# Editing a nanobody against archaeal ribonuclease P protein component 1

Our target was ribonuclease P protein component 1, from Archaea: MTKNFLRREFIGLRVKIVEAKDKSLEGIEGEIIDETKNMLIIESEGKIKKVAKDIAKFEINGKMVNGKEIKYRPEDRIRKIK

We started from this nanobody, numbered sequentially along its chain: DVQLVESGGGLVQAGGSLGLSCAASGTLGRVLLVGWYRQAPGKQREMVATSTIVGRTKYADSAKGRFTISRDNAKNTVYLQMNSLKPEDTAVYYCNYQFLDDDEDPLEYWGQGTQVTVSS

In silico complex, binder last:
């Protein structure tokens, strides 16, 4: 189930940063509005946040996602994760 | 090099309607978030409405059901339609654009503001 979820489009989904090297990021939540290979772009409380995937673990639509496992361009992630 | 030009403010009687617009010019990258904010005398600036690039809108409780944010992509313009206006809506209204430069942090631009005055 988790791997099938990782093949889905993340843009438009709710996200919460649950663990990060930068502790000031923990607890930030919002909507994923863009994604690059290395970054999630999040709208949180009227501000845009650029968050590196590999420093954080996320809760995306209620599912736990380790950011290091999703370091792909969105089109590559959808195609390549087994 | 983004410039924001706000228009549409003015004096209106309570119960009336007013449409604001905010035209953006210059090289617009990926505009990720647009919004309208307002500040009444002696109060903090507050969010009124926002819209993300994916089409999600949010409204302050005081605006919900009366105000509508919209965009015209062909004109690079964002609008705020305000209906059933109340004296409590009197404020300077500001538009806000946030966009992402490829190699830098998100950029944020504000308009100069337009006065909306609602008389009883």
């Amino acid at each position: 189930m988790t791997k099938n979820f990782l093949r889905r489009e993340f843009i438009g989904l709710r996200v919460k940063i649950v663990e990060a090297k930068d502790k000031s990021l923990e607890g930030i939540e919002g909507e994923i509005i863009d994604e690059t290979k290395n970054m999630l772009i999040i709208e949180s409380e009227g501000k845009i946040k650029k968050v590196a995937k590999d420093i954080a673990k996320f809760e995306i639509n209620g599912k736990m996602v380790n950011g290091k496992e999703i370091k792909y361009r969105p089109e590559d992630r959808i195609r390549k994760i087994k | 090099d983004v410039q924001l030009v706000e228009s549409g403010g003015g004096l209106v009687q309570a119960g009336g309607s007013l449409g604001l617009s905010c035209a953006a010019s210059g090289t617009l990258g990926r505009v990720l978030l647009v919004g309208w904010y307002r500040q009444a005398p002696g109060k903090q600036r507050e969010m009124v409405a926002t819209s993300t690039i994916v089409g999600r809108t949010k409204y302050a409780d005081s605006a919900k059901g009366r105000f509508t944010i919209s965009r015209d992509n062909a004109k690079n313009t964002v609008y705020l339609q305000m209906n059933s206006l109340k004296p409590e809506d009197t404020a300077v209204y500001y538009c806000n654009y946030q966009f992402l430069d490829d190699d830098e942090d998100p950029l944020e631009y504000w308009g100069q503001g337009t006065q909306v005055t609602v008389s009883s």

None of what follows was tested in the laboratory; structures and outcomes alike were computed predictions.

## R30S, L33Q, Q98M and L100F

Our first mutant changed R to S at position 30, L to Q at position 33, Q to M at position 98 and L to F at position 100. In the starting binder, R30 formed a salt bridge with target D34, and L33 rested against target E43, G46 and I48. Binder Q98 hydrogen-bonded to the backbone of target G46 and I48 and lay against K47 and I48, while binder L100 touched target I41 and K50.

As for these edits, the binder ended up with far worse predicted binding than the template, meaning our best design so far.

It had no reliable placement on the target. Losing charge pairing, packing and hydrogen bonds together may have been too much.

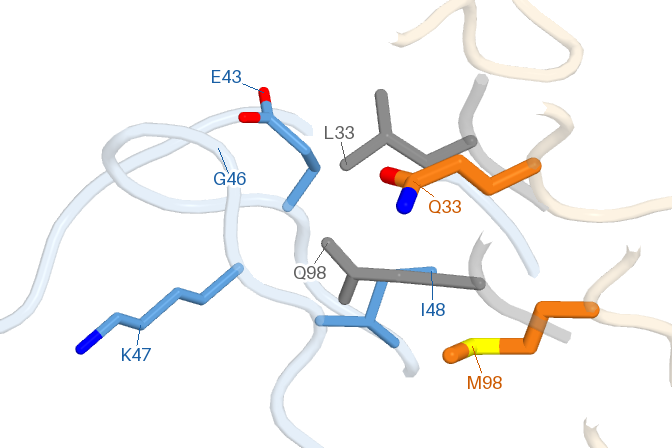
Binder edits L33Q and Q98M beside target E43, G46, K47 and I48, with old side chains gray, new ones orange and target residues blue. The close-ups each come from a single predicted structure, whose polar contacts are dashed; the description keeps to bonds found in a majority of the models.

## L33W and L100W

Back on the starting design, we had L to W at positions 33 and 100. The first leucine had touched target E43, G46 and I48, and the second, target I41 and K50.

The predicted binding outcome, compared with the template, was a large loss.

No convincing bound arrangement emerged. Tryptophan may have been too bulky at either site.

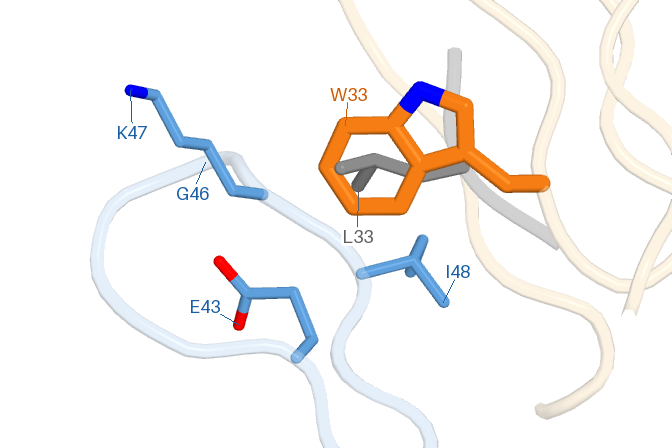
Binder edit L33W beside target E43, G46, K47 and I48.

## L33K and P106K

Next came L to K at position 33 and P to K at position 106. Both old residues had leaned on target I48, the leucine also on E43 and G46.

The binder bearing these lysines was predicted to engage the target far less tightly than the template.

Its placement was uncertain. Although target E43 offered an opposite charge, I suspected that lysine made a poor neighbor for the hydrophobic I48.

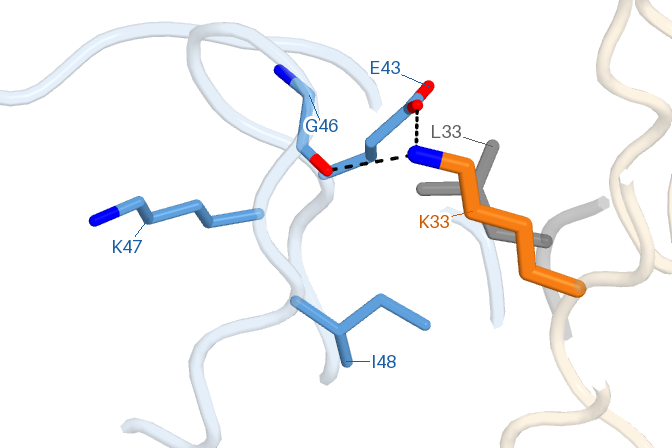
Binder edit L33K beside target E43, G46, K47 and I48.

## T52N, I53K, V54N and E104G

This mutant changed T to N at position 52, I to K at position 53, V to N at position 54 and E to G at position 104. In the binder's CDR2 loop, T52 had rested on target I33, I53 had grazed it, and V54 had touched target I11. In CDR3, E104 had made a backbone hydrogen bond to target K50.

My read on the prediction: probably a gain in affinity. This became the template.

Both asparagines hydrogen-bonded to target E31. Binder N54 also bonded to the backbone of target I32, and binder K53 to that of target I33, against which positions 52 and 53 both packed. Glycine kept the backbone bond, which needs no side chain. Target K50 gained a salt bridge with binder D105 and lost contact with binder L100. Polar groups plausibly suited this target strand, though I couldn't credit any single edit.

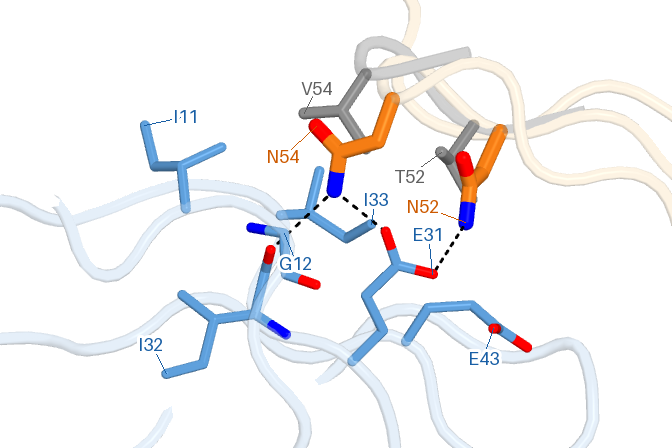
Binder edits V54N and T52N beside target I11, G12, E31, I32, I33 and E43.

## K53L, D105Y and E108Q

On that template came K to L at position 53, D to Y at position 105 and E to Q at position 108. The lysine had held target I33, and the acids had paired with target K50 and K47, respectively.

As for this trio, modelled binding ended up far worse.

There was no dependable structure to inspect. Removing both acids opposite the target's lysines may have hurt, as may the tyrosine's bulk.

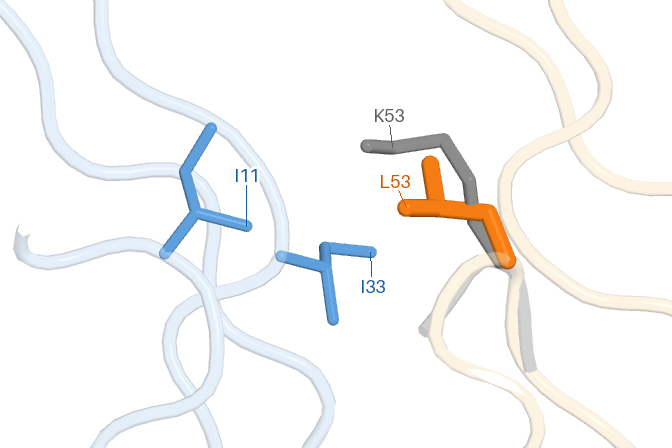
Binder edit K53L beside target I11 and I33.

## L33M and N54T

Here we had L to M at position 33 and N to T at position 54. The leucine had covered target E43, G46 and I48; the asparagine had bonded to target E31 and the I32 backbone.

Against the template, the computed binding outcome was a large loss.

Methionine no longer touched target I48. Threonine kept the bond to target E31 and touched I33, but missed the I32 backbone. Binder K53 also left target I33 for a salt bridge with D34. My inference was that even conservative edits could spoil a precise fit.

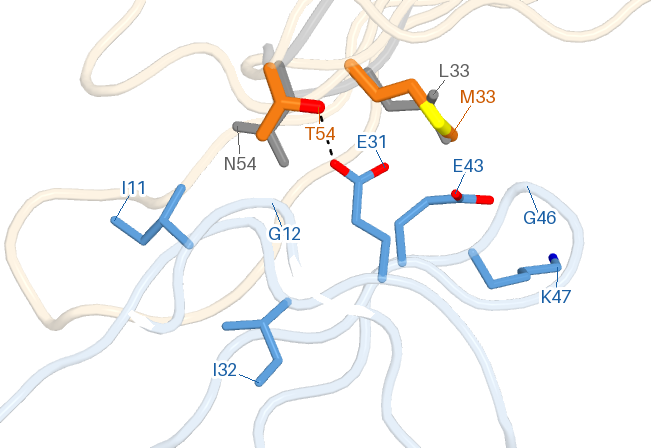
Binder edits N54T and L33M, with target residues including E31, I32, E43 and G46.

## R30F, L32R and L100Y

Then came R to F at position 30, L to R at position 32 and L to Y at position 100. Binder R30 had paired with target D34, binder L32 had covered target I33 and I48, and binder L100 had touched target I41.

The binder bearing these edits was expected to hold the target far less tightly than the template.

It couldn't be placed with confidence. Putting a charge against isoleucines while removing a salt bridge seemed a likely cause.

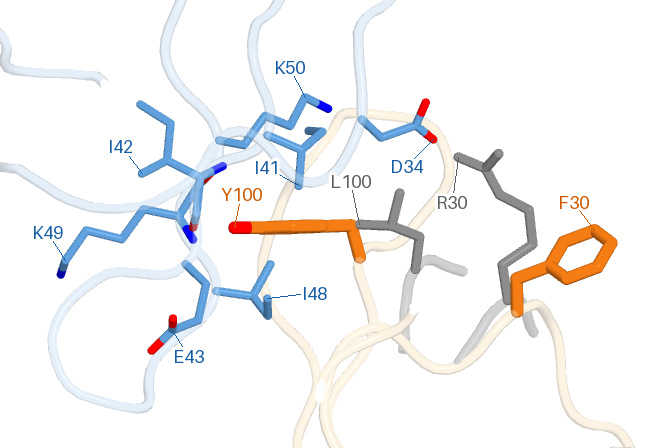
Binder edits R30F and L100Y, laid onto the template's pose, with target residues including D34, I41 and K50.

## R30K, L32R, L33N and D105L

This mutant combined R to K at position 30, L to R at position 32, L to N at position 33 and D to L at position 105. The old charged residues had paired with target D34 and K50, and both leucines had met target I48.

My read on this prediction: probably a large loss in affinity.

No trustworthy complex emerged. Since lysine preserved the charge at position 30, I was more suspicious of the missing leucines.

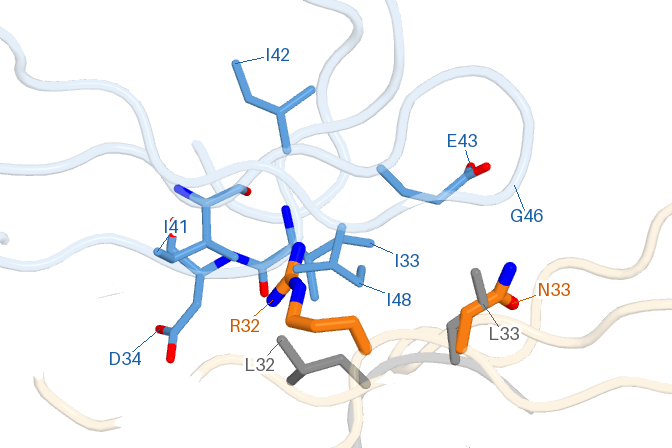
Binder edits L32R and L33N, laid onto the template's pose, with target residues including I33, E43 and I48.

## K58D and D105R

Next were charge reversals: K to D at position 58 and D to R at position 105. The originals had formed salt bridges with target E43 and K50, respectively.

As for these reversals, the binder ended up with worse predicted binding.

Binder D58 put a negative charge near target E43, and binder R105 found no lasting partner. Binder R56 lost a hydrogen bond to the target's G12 backbone and sat near target R14, another positive charge. Trading attraction for repulsion probably contributed.

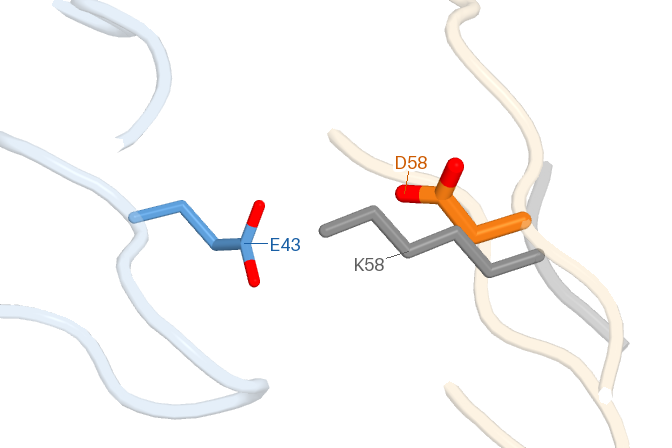
Binder edit K58D beside target E43.

## L32P and P106V

Here the edits were L to P at position 32 and P to V at position 106. Both old residues had touched target I48, and the leucine also I33.

The predicted outcome for binding, relative to the template, was a large loss.

Both replacements still met target I48, but the new proline missed I33. Binder K53 also left target I33 and paired with target D34, while binder R30 lost that salt bridge. Proline restricts the backbone, so it may have distorted CDR1.

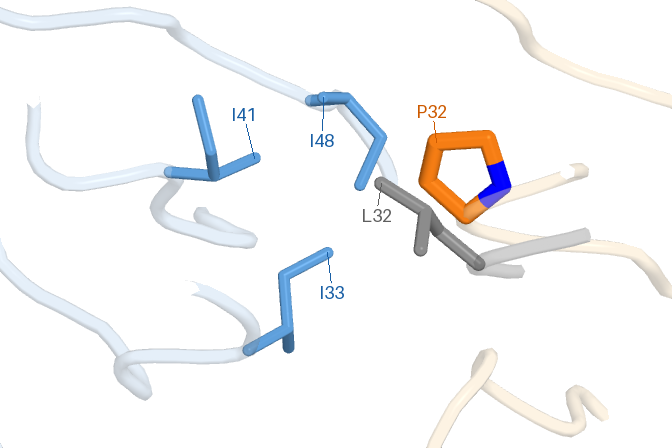
Binder edit L32P beside target I33, I41 and I48.

## K53S and E108D

We then had K to S at position 53 and E to D at position 108. The lysine had packed against target I33 and bonded to its backbone; the glutamate had paired with target K47.

The binder bearing this pair was predicted to engage about as tightly as the template, which stayed in place.

Serine only brushed target I33, while aspartate kept the salt bridge. That suggested the lysine's contacts were dispensable and a shorter acid sufficed.

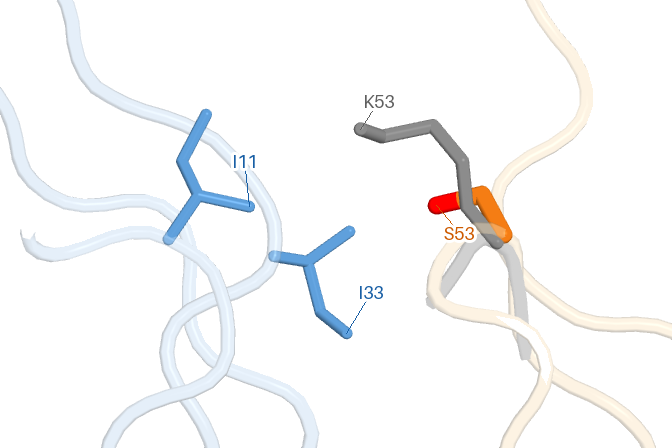
Binder edit K53S beside target I11 and I33.

## L33K, N52E and N54D

This mutant changed L to K at position 33, N to E at position 52 and N to D at position 54. The leucine had touched target E43, G46 and I48, and both asparagines had bonded to target E31.

My read on the computed result: probably a large drop in affinity.

The bound arrangement was unresolved. The new acids could have repelled target E31, and lysine again displaced a hydrophobic side chain.

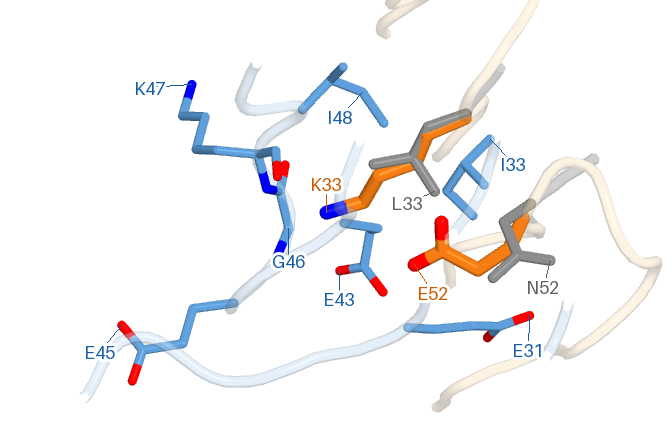
Binder edits L33K and N52E, laid onto the template's pose, with target residues including E31, I33, E43 and I48.

## F99L and L107R

Next came F to L at position 99 and L to R at position 107. Neither CDR3 residue had consistently touched the target.

As for these edits, the binder ended up with better predicted binding and became the template.

Neither replacement made a lasting contact either, and binder R56 lost its bond to the target's G12 backbone. The contacts didn't explain this gain.

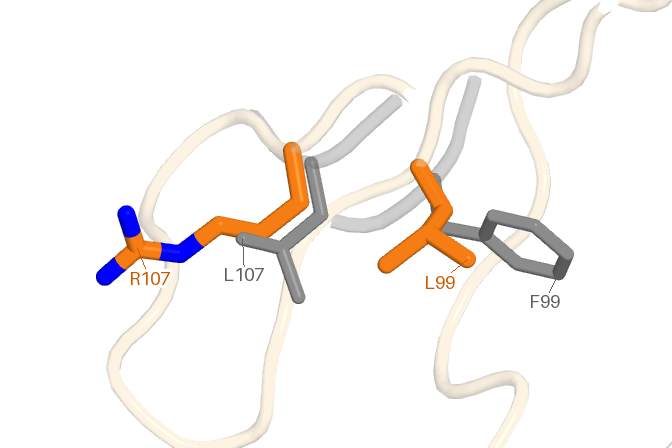
Binder edits F99L and L107R, with no target residue close enough to draw.

## R30K, R56T and T57E

Onto that template went R to K at position 30, R to T at position 56 and T to E at position 57. The arginines had formed salt bridges with target D34 and E31, respectively; the threonine had no regular partner.

The modelled binding outcome, against the template, was a gain, and these edits were carried forward.

Binder K30 kept the bridge to target D34, and binder T56 hydrogen-bonded to target E31. Binder E57 made no lasting contact, and binder K53 lost its bond to the target's I33 backbone. Less positive charge near target R14 perhaps helped, but no edit was isolated.

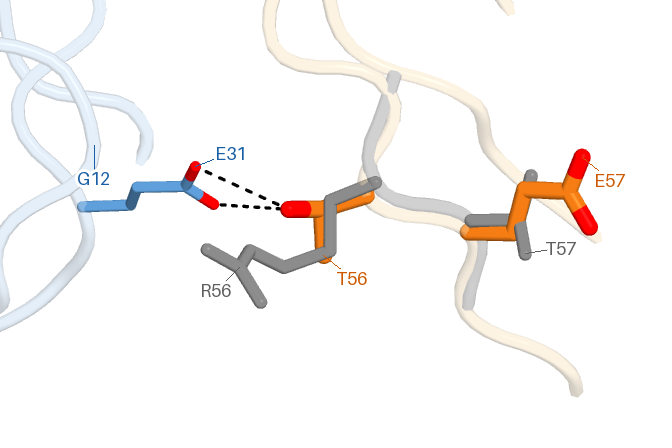
Binder edits R56T and T57E beside target G12 and E31.

## D105N and P106V

Then came D to N at position 105 and P to V at position 106. The aspartate had paired with target K50, and the proline by now rested on target I48 and K50.

The binder bearing these edits was expected to hold on about as tightly as the template, which was retained.

Valine preserved the packing, while asparagine only grazed target K50. That salt bridge was apparently not essential here.

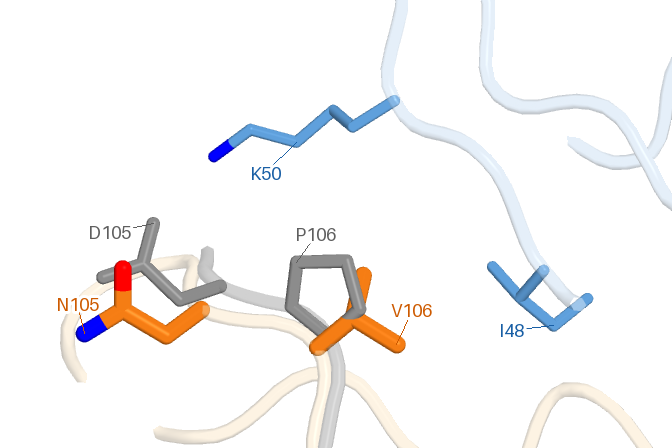
Binder edits P106V and D105N beside target I48 and K50.

## D102I, D105N and P106V

This mutant combined D to I at position 102 with D to N at position 105 and P to V at position 106. Binder D102 had lacked a steady partner; the others had met target K50, and the proline also I48.

My read on the predicted affinity: probably no real difference. The template stayed.

Isoleucine found no partner, and the other replacements behaved as before, so the edit at position 102 seemed to matter little.

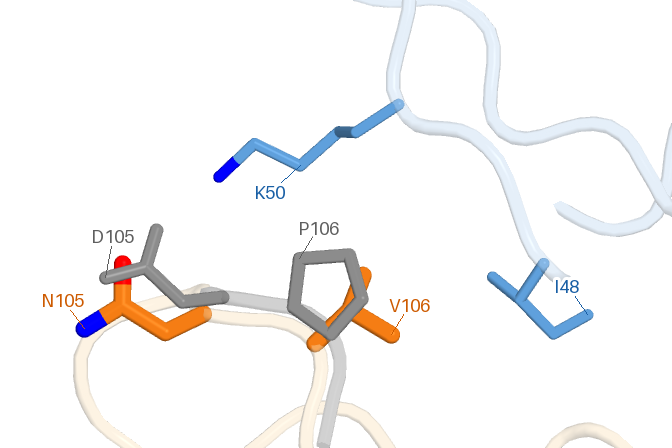
Binder edits P106V and D105N in this mutant, beside target I48 and K50.

## What the target wanted from a binder

The best design overall was this one: DVQLVESGGGLVQAGGSLGLSCAASGTLGKVLLVGWYRQAPGKQREMVATSNKNGTEKYADSAKGRFTISRDNAKNTVYLQMNSLKPEDTAVYYCNYQLLDDDGDPREYWGQGTQVTVSS

It carried K30, N52, K53, N54, T56, E57, L99, G104 and R107. Its predicted binding was far better than the starting design's, with moderate confidence in the modelled interface.

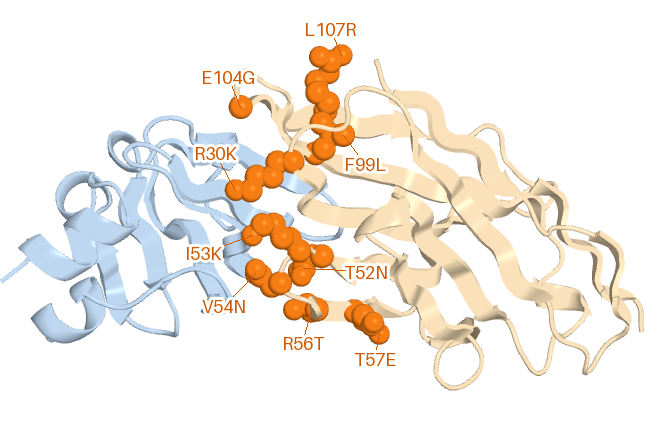
The whole final complex, with the target pale blue, the binder pale orange and side chains that differ from the start as orange spheres.

So what did the predictions favor? First, leucines at binder positions 32 and 33, covering target I33 and I48. Every mutant that replaced either fared far worse, although each carried other edits. Binder Q98, bonding to the target backbone, and binder L100, against target I41, also stayed, on thinner evidence.

Second, they favored neutral hydrogen-bonding side chains at binder positions 52, 54 and 56, around target E31, with asparagine at 54 also reaching the target's I32 backbone.

Third, they favored complementary charges: positive at binder positions 30 and 58, facing target D34 and E43, and negative at binder position 108, facing target K47. There was some freedom, since the binder tolerated serine at 53, isoleucine at 102, glycine at 104, asparagine at 105 and valine at 106.

The predictions argued against charge, bulk or proline in place of the CDR1 leucines, and against acids facing target E31 or E43.